# Nanobody edits against a Rhodobacter capsulatus B12-binding domain

The target was the B12-binding domain of an uncharacterized 20.5 kDa protein from the bchF-crtJ intergenic region of Rhodobacter capsulatus. The site comprised helical surfaces, a short strand and the adjoining loops, and the binder was a 121-residue nanobody (VHH).

Target sequence: GATVLLIVPPGEQHTLGALIVAMELRRRGVSVRIVFAPGLSDLSRLMATTRFDAALITVGSMDRVEICAKLVKTLSSLTKGRMRVAIGGAIVSQRAEALARTGADLVTNDLSLVISEFSLV

Starting nanobody: QWQLVESGGGLVQAGGSLRLSCTASGRTFSIKFMGWYRQTAGNEREWVAFIFRSGHPNYADSVKGRFTISRDNAKNTVYLQMNSLKPEDTAVYYCARIAYDEELDSLVDYWGQGTPVTVSS

Modelled complex:
Amino acid sequence: GATVLLIVPPGEQHTLGALIVAMELRRRGVSVRIVFAPGLSDLSRLMATTRFDAALITVGSMDRVEICAKLVKTLSSLTKGRMRVAIGGAIVSQRAEALARTGADLVTNDLSLVISEFSLV
Amino acid sequence: QWQLVESGGGLVQAGGSLRLSCTASGRTFSIKFMGWYRQTAGNEREWVAFIFRSGHPNYADSVKGRFTISRDNAKNTVYLQMNSLKPEDTAVYYCARIAYDEELDSLVDYWGQGTPVTVSS
């Protein structure tokens, strides 16, 4: 199966949701590497040492649109826009358009949609 | 040069339908986001509907059930089917795209010139 980088943004304090997402992805045959509050150097090192098929940014209920935009921009630069990036979490229901404008390939809380649209299994 | 050209606007009576089209020409980039916005005189441009490259659509509450966004990747075109039009839908409609531009090493935001829609009561 595919390998996914699961990103918990800086400042996110509720990490249980990310662990649940990782467990569900693994149950479906997806390899998952979780990274917490990564900076540019962290992401650069991860991209250099591991081949990831996609990234998933998971955000709690707090407004994290600007942080998501920085993460998407960084991933796009490091991968020349080729990496598929999804954003999920509680914020999605209220801020979907703003999150979509970050340049993410998908903004959803539906893991089945992420798996199917990114061909992860 | 990347160009977005809208078409399909015009005058229509309340309850009528219009289909807007937005075709990209010029260089093709890694497209992340395609969307429709509208603007009335004296107001900020507001989002109406958007679609990811995967085809997953999102709608503003004011248009749900009446408007349908779709795309034809082979023609590099996104559509907005507008049914059950109301006078309140009168606006200039703009299409927008976000894509990764390898020459600029960045995500770039592109806008069309707009197509007027007038819904008479």

Residues are numbered sequentially along each chain, with no antibody scheme applied. The target's helices contributed K73, S76, S77, A96, E97, A100, R101, T102, L113 and E117 to the site. Its strand contributed L106, V107 and T108, and its loops K80, G81, G103, A104 and D105.

All structures and outcomes came from a predictive model, and real binding may differ. Each variant was made from the running best, initially the starting nanobody, and compared with it.

## Variant 1: F33→Q and F52→Y

Together, F33→Q in CDR1 and F52→Y in CDR2 were predicted to destabilize the complex severely. F33 had rested against target A100 and R101, and F52 against target A100, D105, L106 and V107. The variant could not be placed reliably on the target. Both edits added polar groups to a largely nonpolar contact, a plausible cost, but their effects could not be separated. The starting design remained the running best.

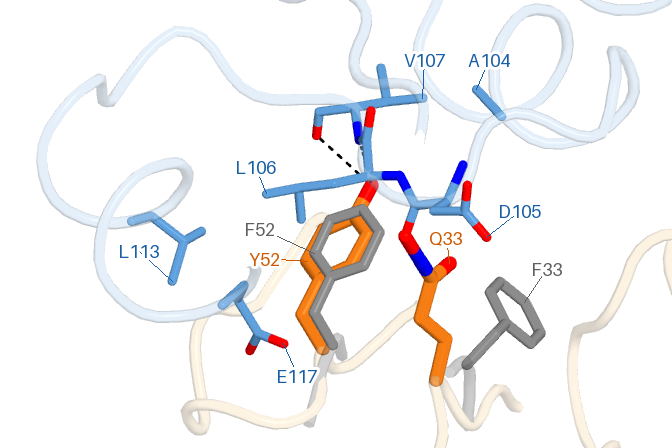
F52→Y and F33→Q near target D105, L106 and V107, with the old binder laid onto the new pose; old side chains are gray, new ones orange and target residues blue. The close-ups each come from a single predicted structure, whose polar contacts are dashed; a bond that most other predictions lack is treated as absent in the text.

## Variant 2: Y100→N

The CDR3 edit Y100→N was expected to enhance affinity. The tyrosine had lain against target S76, K80 and G81, whereas the asparagine made no lasting contact, and the nanobody shifted on the site. Binder K32 moved its hydrogen bond from the backbone of target G81 to that of G103, while binder H56 and N58 reached target T108 and A96, respectively. The gain may therefore have come from the repositioning. Y100→N was carried forward.

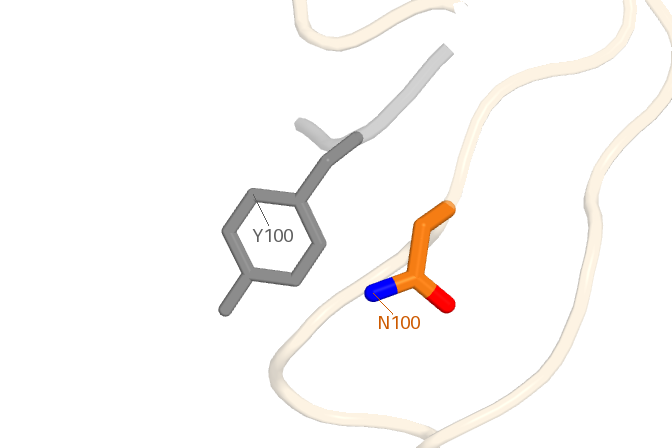
Y100→N, with the old binder superimposed on the new pose and no target residue near enough to draw.

## Variant 3: N58→V and N100→W

Combining N58→V in CDR2 with N100→W in CDR3 was predicted to stabilize the complex. V58 only grazed target A96, against which N58 had packed, and W100 made a marginal contact with target S76. Binder H56 lost its contact with target T108. Both new side chains were more hydrophobic, but such light contacts did not explain the gain. The pair entered the running best.

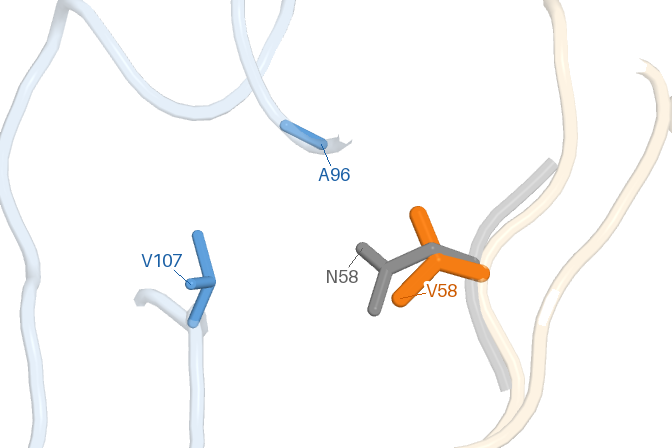
N58→V beside target A96 and V107.

## Variant 4: S30→N and V108→L

Affinity was expected to fall with S30→N in CDR1 and V108→L in CDR3. Unlike the serine, N30 formed a hydrogen bond to the backbone of target G81, and binder K32 gained one too. Position 108 stayed off the target. However, binder K32 and R53 both approached target R84, and packing was lost between binder S54 and target E117 and between binder L107 and target R101. Repulsion among the positive charges may have outweighed the new bonds. Neither edit was kept.

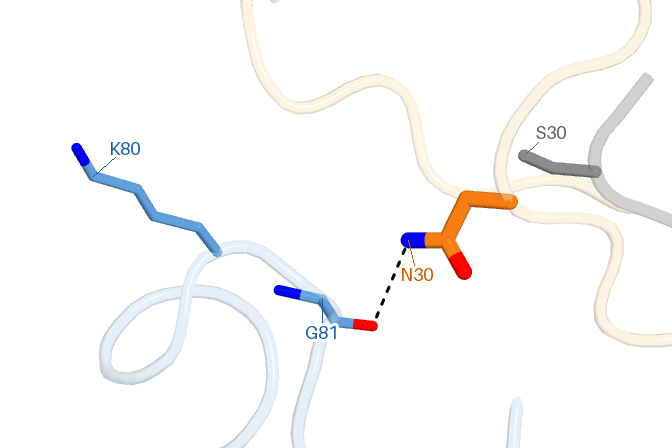
S30→N beside target K80 and G81.

## Variant 5: K32→N

On its own, K32→N in CDR1 was expected to reduce affinity sharply. The lysine had formed a salt bridge with target D105 and a hydrogen bond to the backbone of target G103. With asparagine, no dependable binding arrangement emerged. A short, neutral amide probably could replace neither the reach nor the charge of lysine, and K32 stayed.

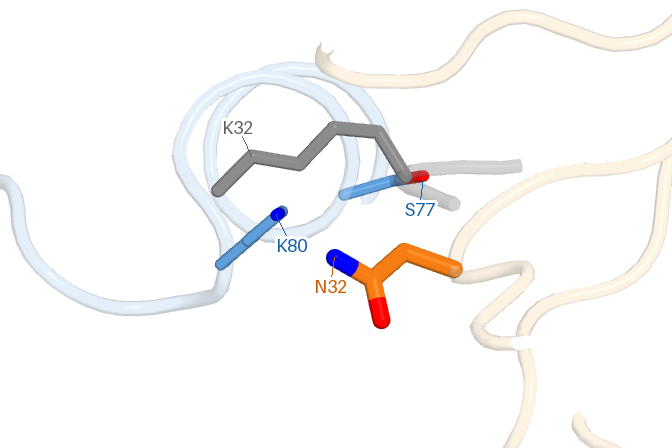
K32→N with target S77 and K80, the old binder overlaid on the new pose.

## Variant 6: F52→M

The CDR2 edit F52→M left predicted stability essentially unchanged. Methionine preserved the ring's contacts with target A100, D105, L106 and V107 and added A104. Nearby, binder R53 gained a salt bridge with target D105, while binder H56 lost its packing against target L106 and L113. A flexible nonpolar chain thus appeared able to stand in for the aromatic ring. The running best retained F52.

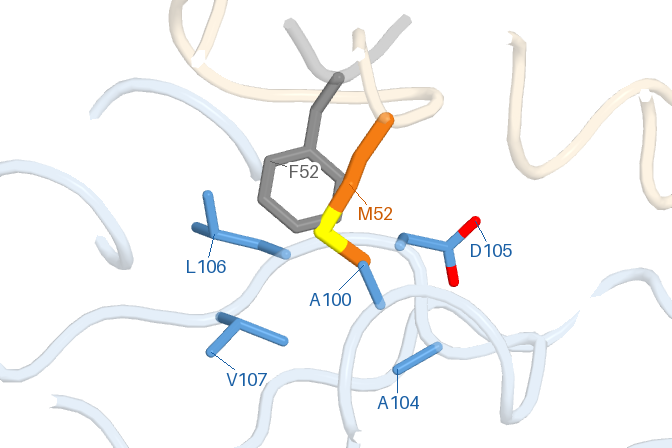
F52→M against target A100, A104, D105, L106 and V107.

## Variant 7: R53→G, S106→D and V108→L

Little change in affinity was expected from R53→G in CDR2 combined with S106→D and V108→L in CDR3. None of the original residues had held a steady contact, and of the replacements only D106 did, through a salt bridge with target K73. Binder I98 and W100 gained packing, whereas binder S54 and L107 lost some. These changes may have offset one another, and the variant was set aside.

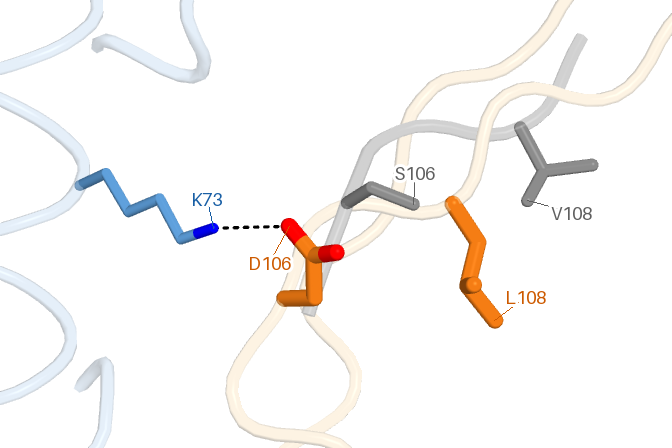
S106→D and V108→L, shown with target K73.

## Variant 8: D109→W

A large destabilization was predicted for D109→W in CDR3. The aspartate had formed a salt bridge with target R101, and the variant had no well-defined pose. Tryptophan removed the complementary charge and added considerable bulk beside the arginine, either of which could have caused the loss. D109 was retained.

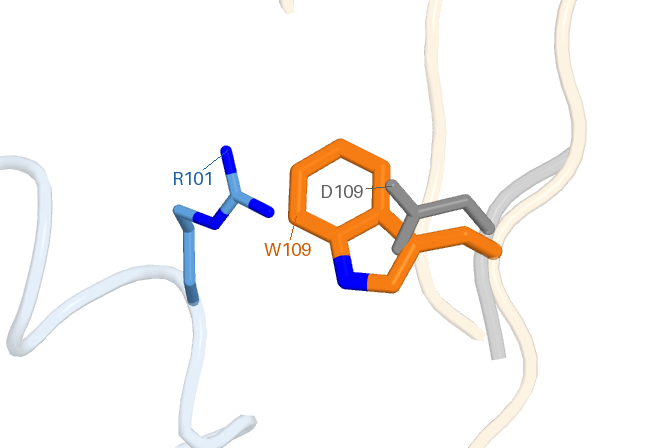
D109→W near target R101, with the old binder laid onto the new pose.

## Variant 9: S30→N and E102→P

Pairing S30→N in CDR1 with E102→P in CDR3 was expected to reduce affinity. Neither position had engaged the target steadily before. Afterwards both brushed target K80, and N30 also brushed G81. Binder D105 gained a salt bridge with target K73 and binder W100 reached target G81, while binder L107 left target R101. These contacts offered no clear reason for the decline, and the running best stood.

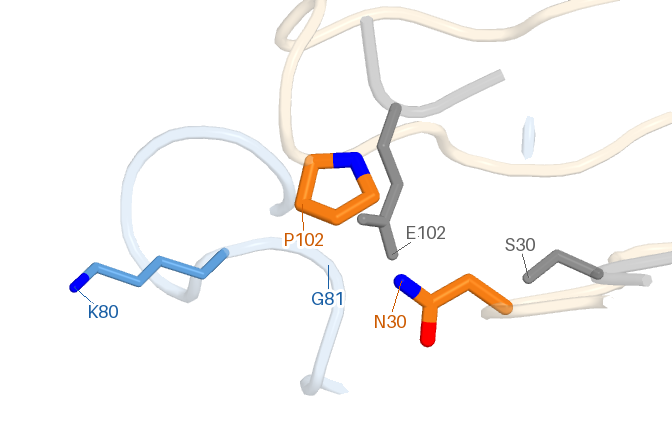
S30→N and E102→P near target K80 and G81.

## Variant 10: R53→G and S106→D

R53→G in CDR2 and S106→D in CDR3 were together predicted to destabilize the complex, and were not kept. D106 again paired with target K73, position 53 remained out of contact, and binder L107 again lost target R101. The new salt bridge was evidently not enough to improve this design. Variant 7 differed only by V108→L and had been neutral, suggesting that the leucine helped indirectly in that setting.

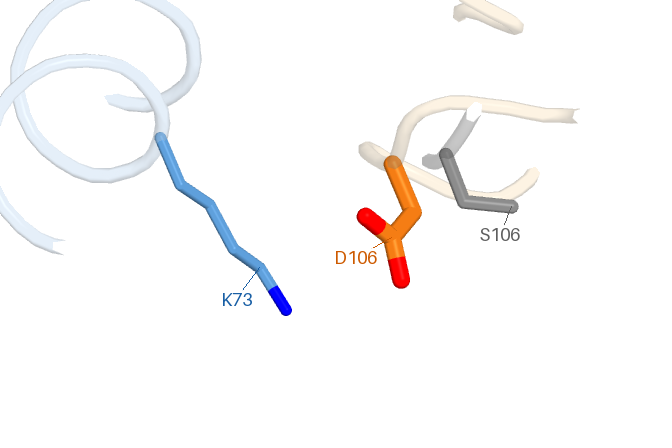
S106→D beside target K73.

## Variant 11: R53→G and I98→L

Predicted affinity held about level with R53→G in CDR2 and I98→L in CDR3. Leucine packed against target R101, which isoleucine had only grazed, perhaps because its different branching better suited the arginine's aliphatic stem. G53, like R53, made no steady contact. Binder W100, E102 and D105 gained contacts with target G81, K80 and S77, respectively, while binder L107 lost R101. The running best did not change.

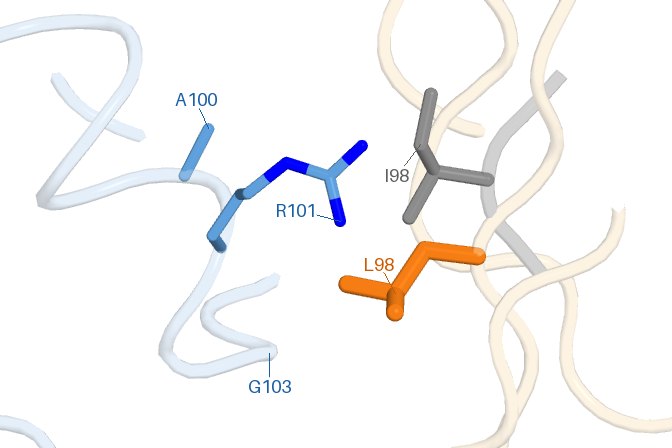
I98→L with target A100, R101 and G103.

## Variant 12: D105→Y and D109→W

The CDR3 edits D105→Y and D109→W were expected to reduce affinity greatly. Binder D105 had made only light contact with target K73 and S77, whereas D109 had paired with target R101. No reliable pose was obtained. Because D109→W alone had been similarly damaging, the effect of the tyrosine could not be judged. Both edits were discarded.

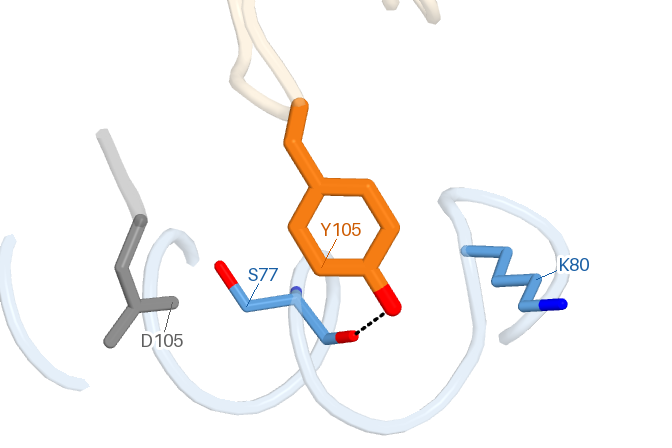
D105→Y near target S77 and K80, with the old binder superimposed on the new pose.

## Variant 13: S30→N, I98→L and S106→D

S30→N in CDR1, joined by I98→L and S106→D in CDR3, was predicted to stabilize the complex. Where the serines had made no steady contact, N30 formed a hydrogen bond to the backbone of target G81 and D106 a salt bridge with target K73. L98 turned a glancing contact with target R101 into packing, although binder L107 lost that residue. Binder W100 also reached target G81, and binder E102 engaged target K80 and R82.

Each edit had appeared earlier in a neutral or unfavorable variant, so the benefit probably depended on their combination or on the absence of their earlier partners. All three were carried forward.

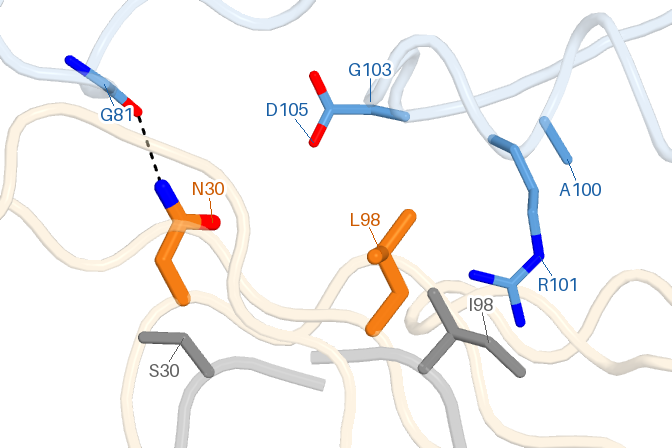
I98→L and S30→N with target G81, A100, R101, G103 and D105.

## Variant 14: R53→S and D109→E

With R53→S in CDR2 and D109→E in CDR3, the complex was predicted to be about as stable as before. Glutamate maintained the salt bridge with target R101, and neither residue at position 53 held a contact. Set against the tryptophan result, this suggested that negative charge mattered more than exact length at position 109. The edits were not adopted.

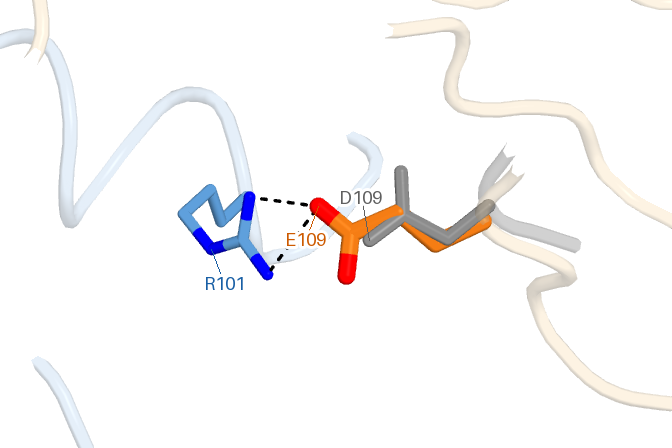
D109→E beside target R101.

## Variant 15: K32→Y

The CDR1 edit K32→Y was predicted to destabilize the complex strongly. Lysine had lain against target G103 and paired with target D105, and the tyrosine variant could not be positioned with confidence. Both a small amide and a large aromatic had now fared poorly here, pointing to the positive charge as the likely requirement. The running best kept K32.

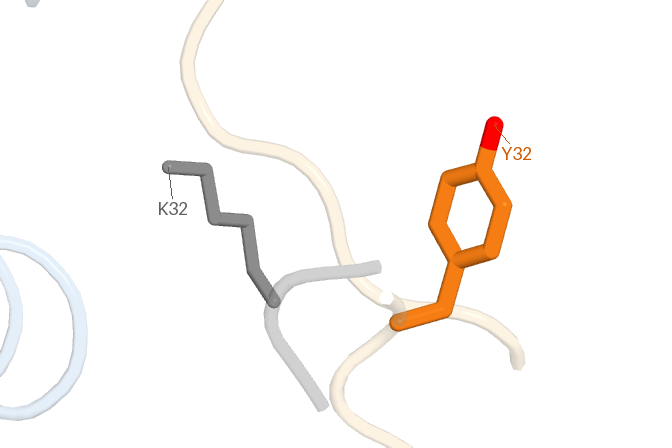
K32→Y, with the old binder overlaid on the new pose and no target residue within drawing range.

## Variant 16: F29→G, R53→G and A99→V

No appreciable change in affinity was expected from F29→G, R53→G and A99→V, one edit in each CDR. None of these positions contacted the target steadily before or after, which may explain their tolerance. Binder S54 exchanged packing for a hydrogen bond with target E117, and binder E102 lost its salt bridge with target R82. The variant was not taken forward.

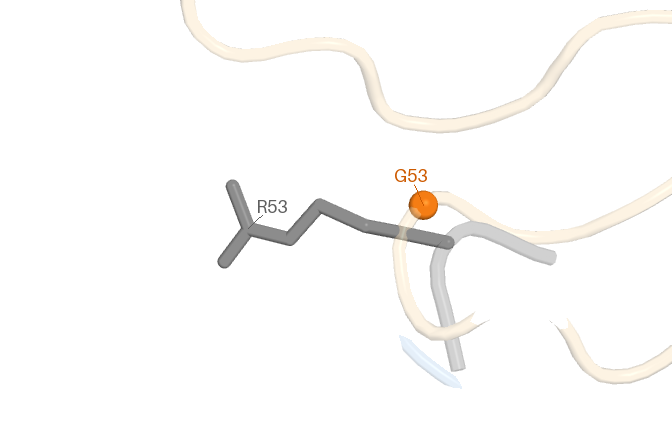
R53→G, with no target residue close enough to be shown.

## Variant 17: M34→D and E102→P

M34→D in CDR1 and E102→P in CDR3 were expected to enhance affinity slightly. Position 34 had no steady target contact in either form, and proline gave up the glutamate's packing against target K80 and salt bridge with target R82. The contacts therefore did not account for the gain. Proline can restrict loop motion, but it had also been part of the unfavorable variant 9, and neither edit was tested alone. Both joined the running best.

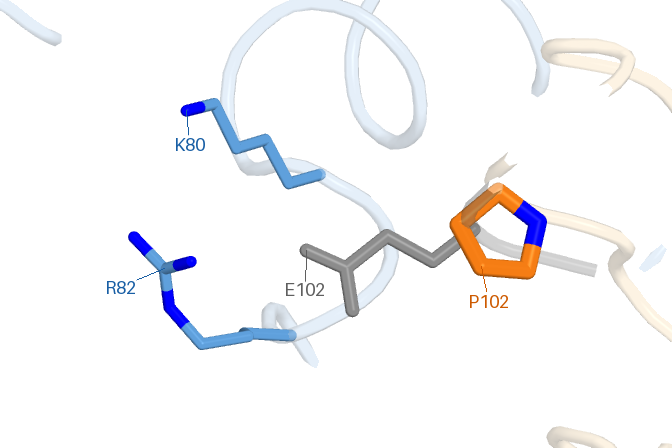
E102→P near target K80 and R82.

## Variant 18: F50→N and L107→G

A steep reduction in affinity was predicted for F50→N in CDR2 with L107→G in CDR3. F50 had covered target A96, E97 and A100, and L107 had rested on target G103. The variant yielded no trustworthy pose. Removing two hydrophobic side chains probably stripped away important packing, although the share of each was unknown. Neither edit was retained.

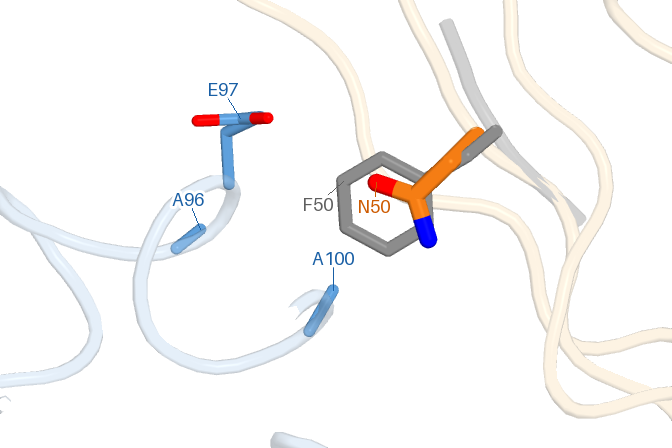
F50→N with target A96, E97 and A100.

## The final design

Variant 17 was the best design overall. It differed from the start by S30→N, M34→D, N58→V, I98→L, Y100→W, E102→P and S106→D. Its interface was modelled with confidence, and its predicted affinity was far higher than that of the starting nanobody.

Final nanobody: QWQLVESGGGLVQAGGSLRLSCTASGRTFNIKFDGWYRQTAGNEREWVAFIFRSGHPVYADSVKGRFTISRDNAKNTVYLQMNSLKPEDTAVYYCARLAWDPELDDLVDYWGQGTPVTVSS

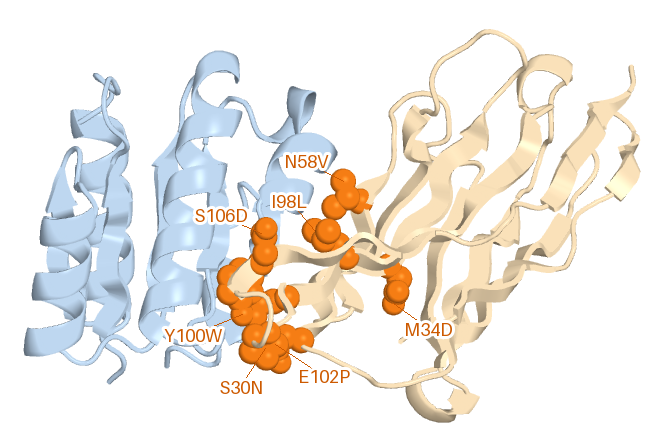
The final complex, with the target pale blue, the binder pale orange and side chains that differ from the start as orange spheres.

## What this target wants from a binder

The predictions favored a hydrophobic center flanked by complementary charges. Binder F33, F50 and F52 surrounded target A100, and position 52 accepted methionine as well as phenylalanine. Framework Y37 formed hydrogen bonds to target E97 and R101, and framework W47 packed against E97, although neither was varied. The clearest preferences were for lysine at binder position 32, facing target D105, and for aspartate or glutamate at position 109, facing target R101.

Around this center, the favored design placed L98 against target R101, W100 against target S76 and G81, L107 against target G103, and D106 opposite target K73. The edits among these were favorable only as parts of combinations, and an added salt bridge or hydrogen bond did not by itself ensure a predicted gain.

The predictions argued against neutral replacements for K32, a bulky aromatic at position 109, and paired edits that made the central phenylalanines more polar or removed their packing along with that of L107.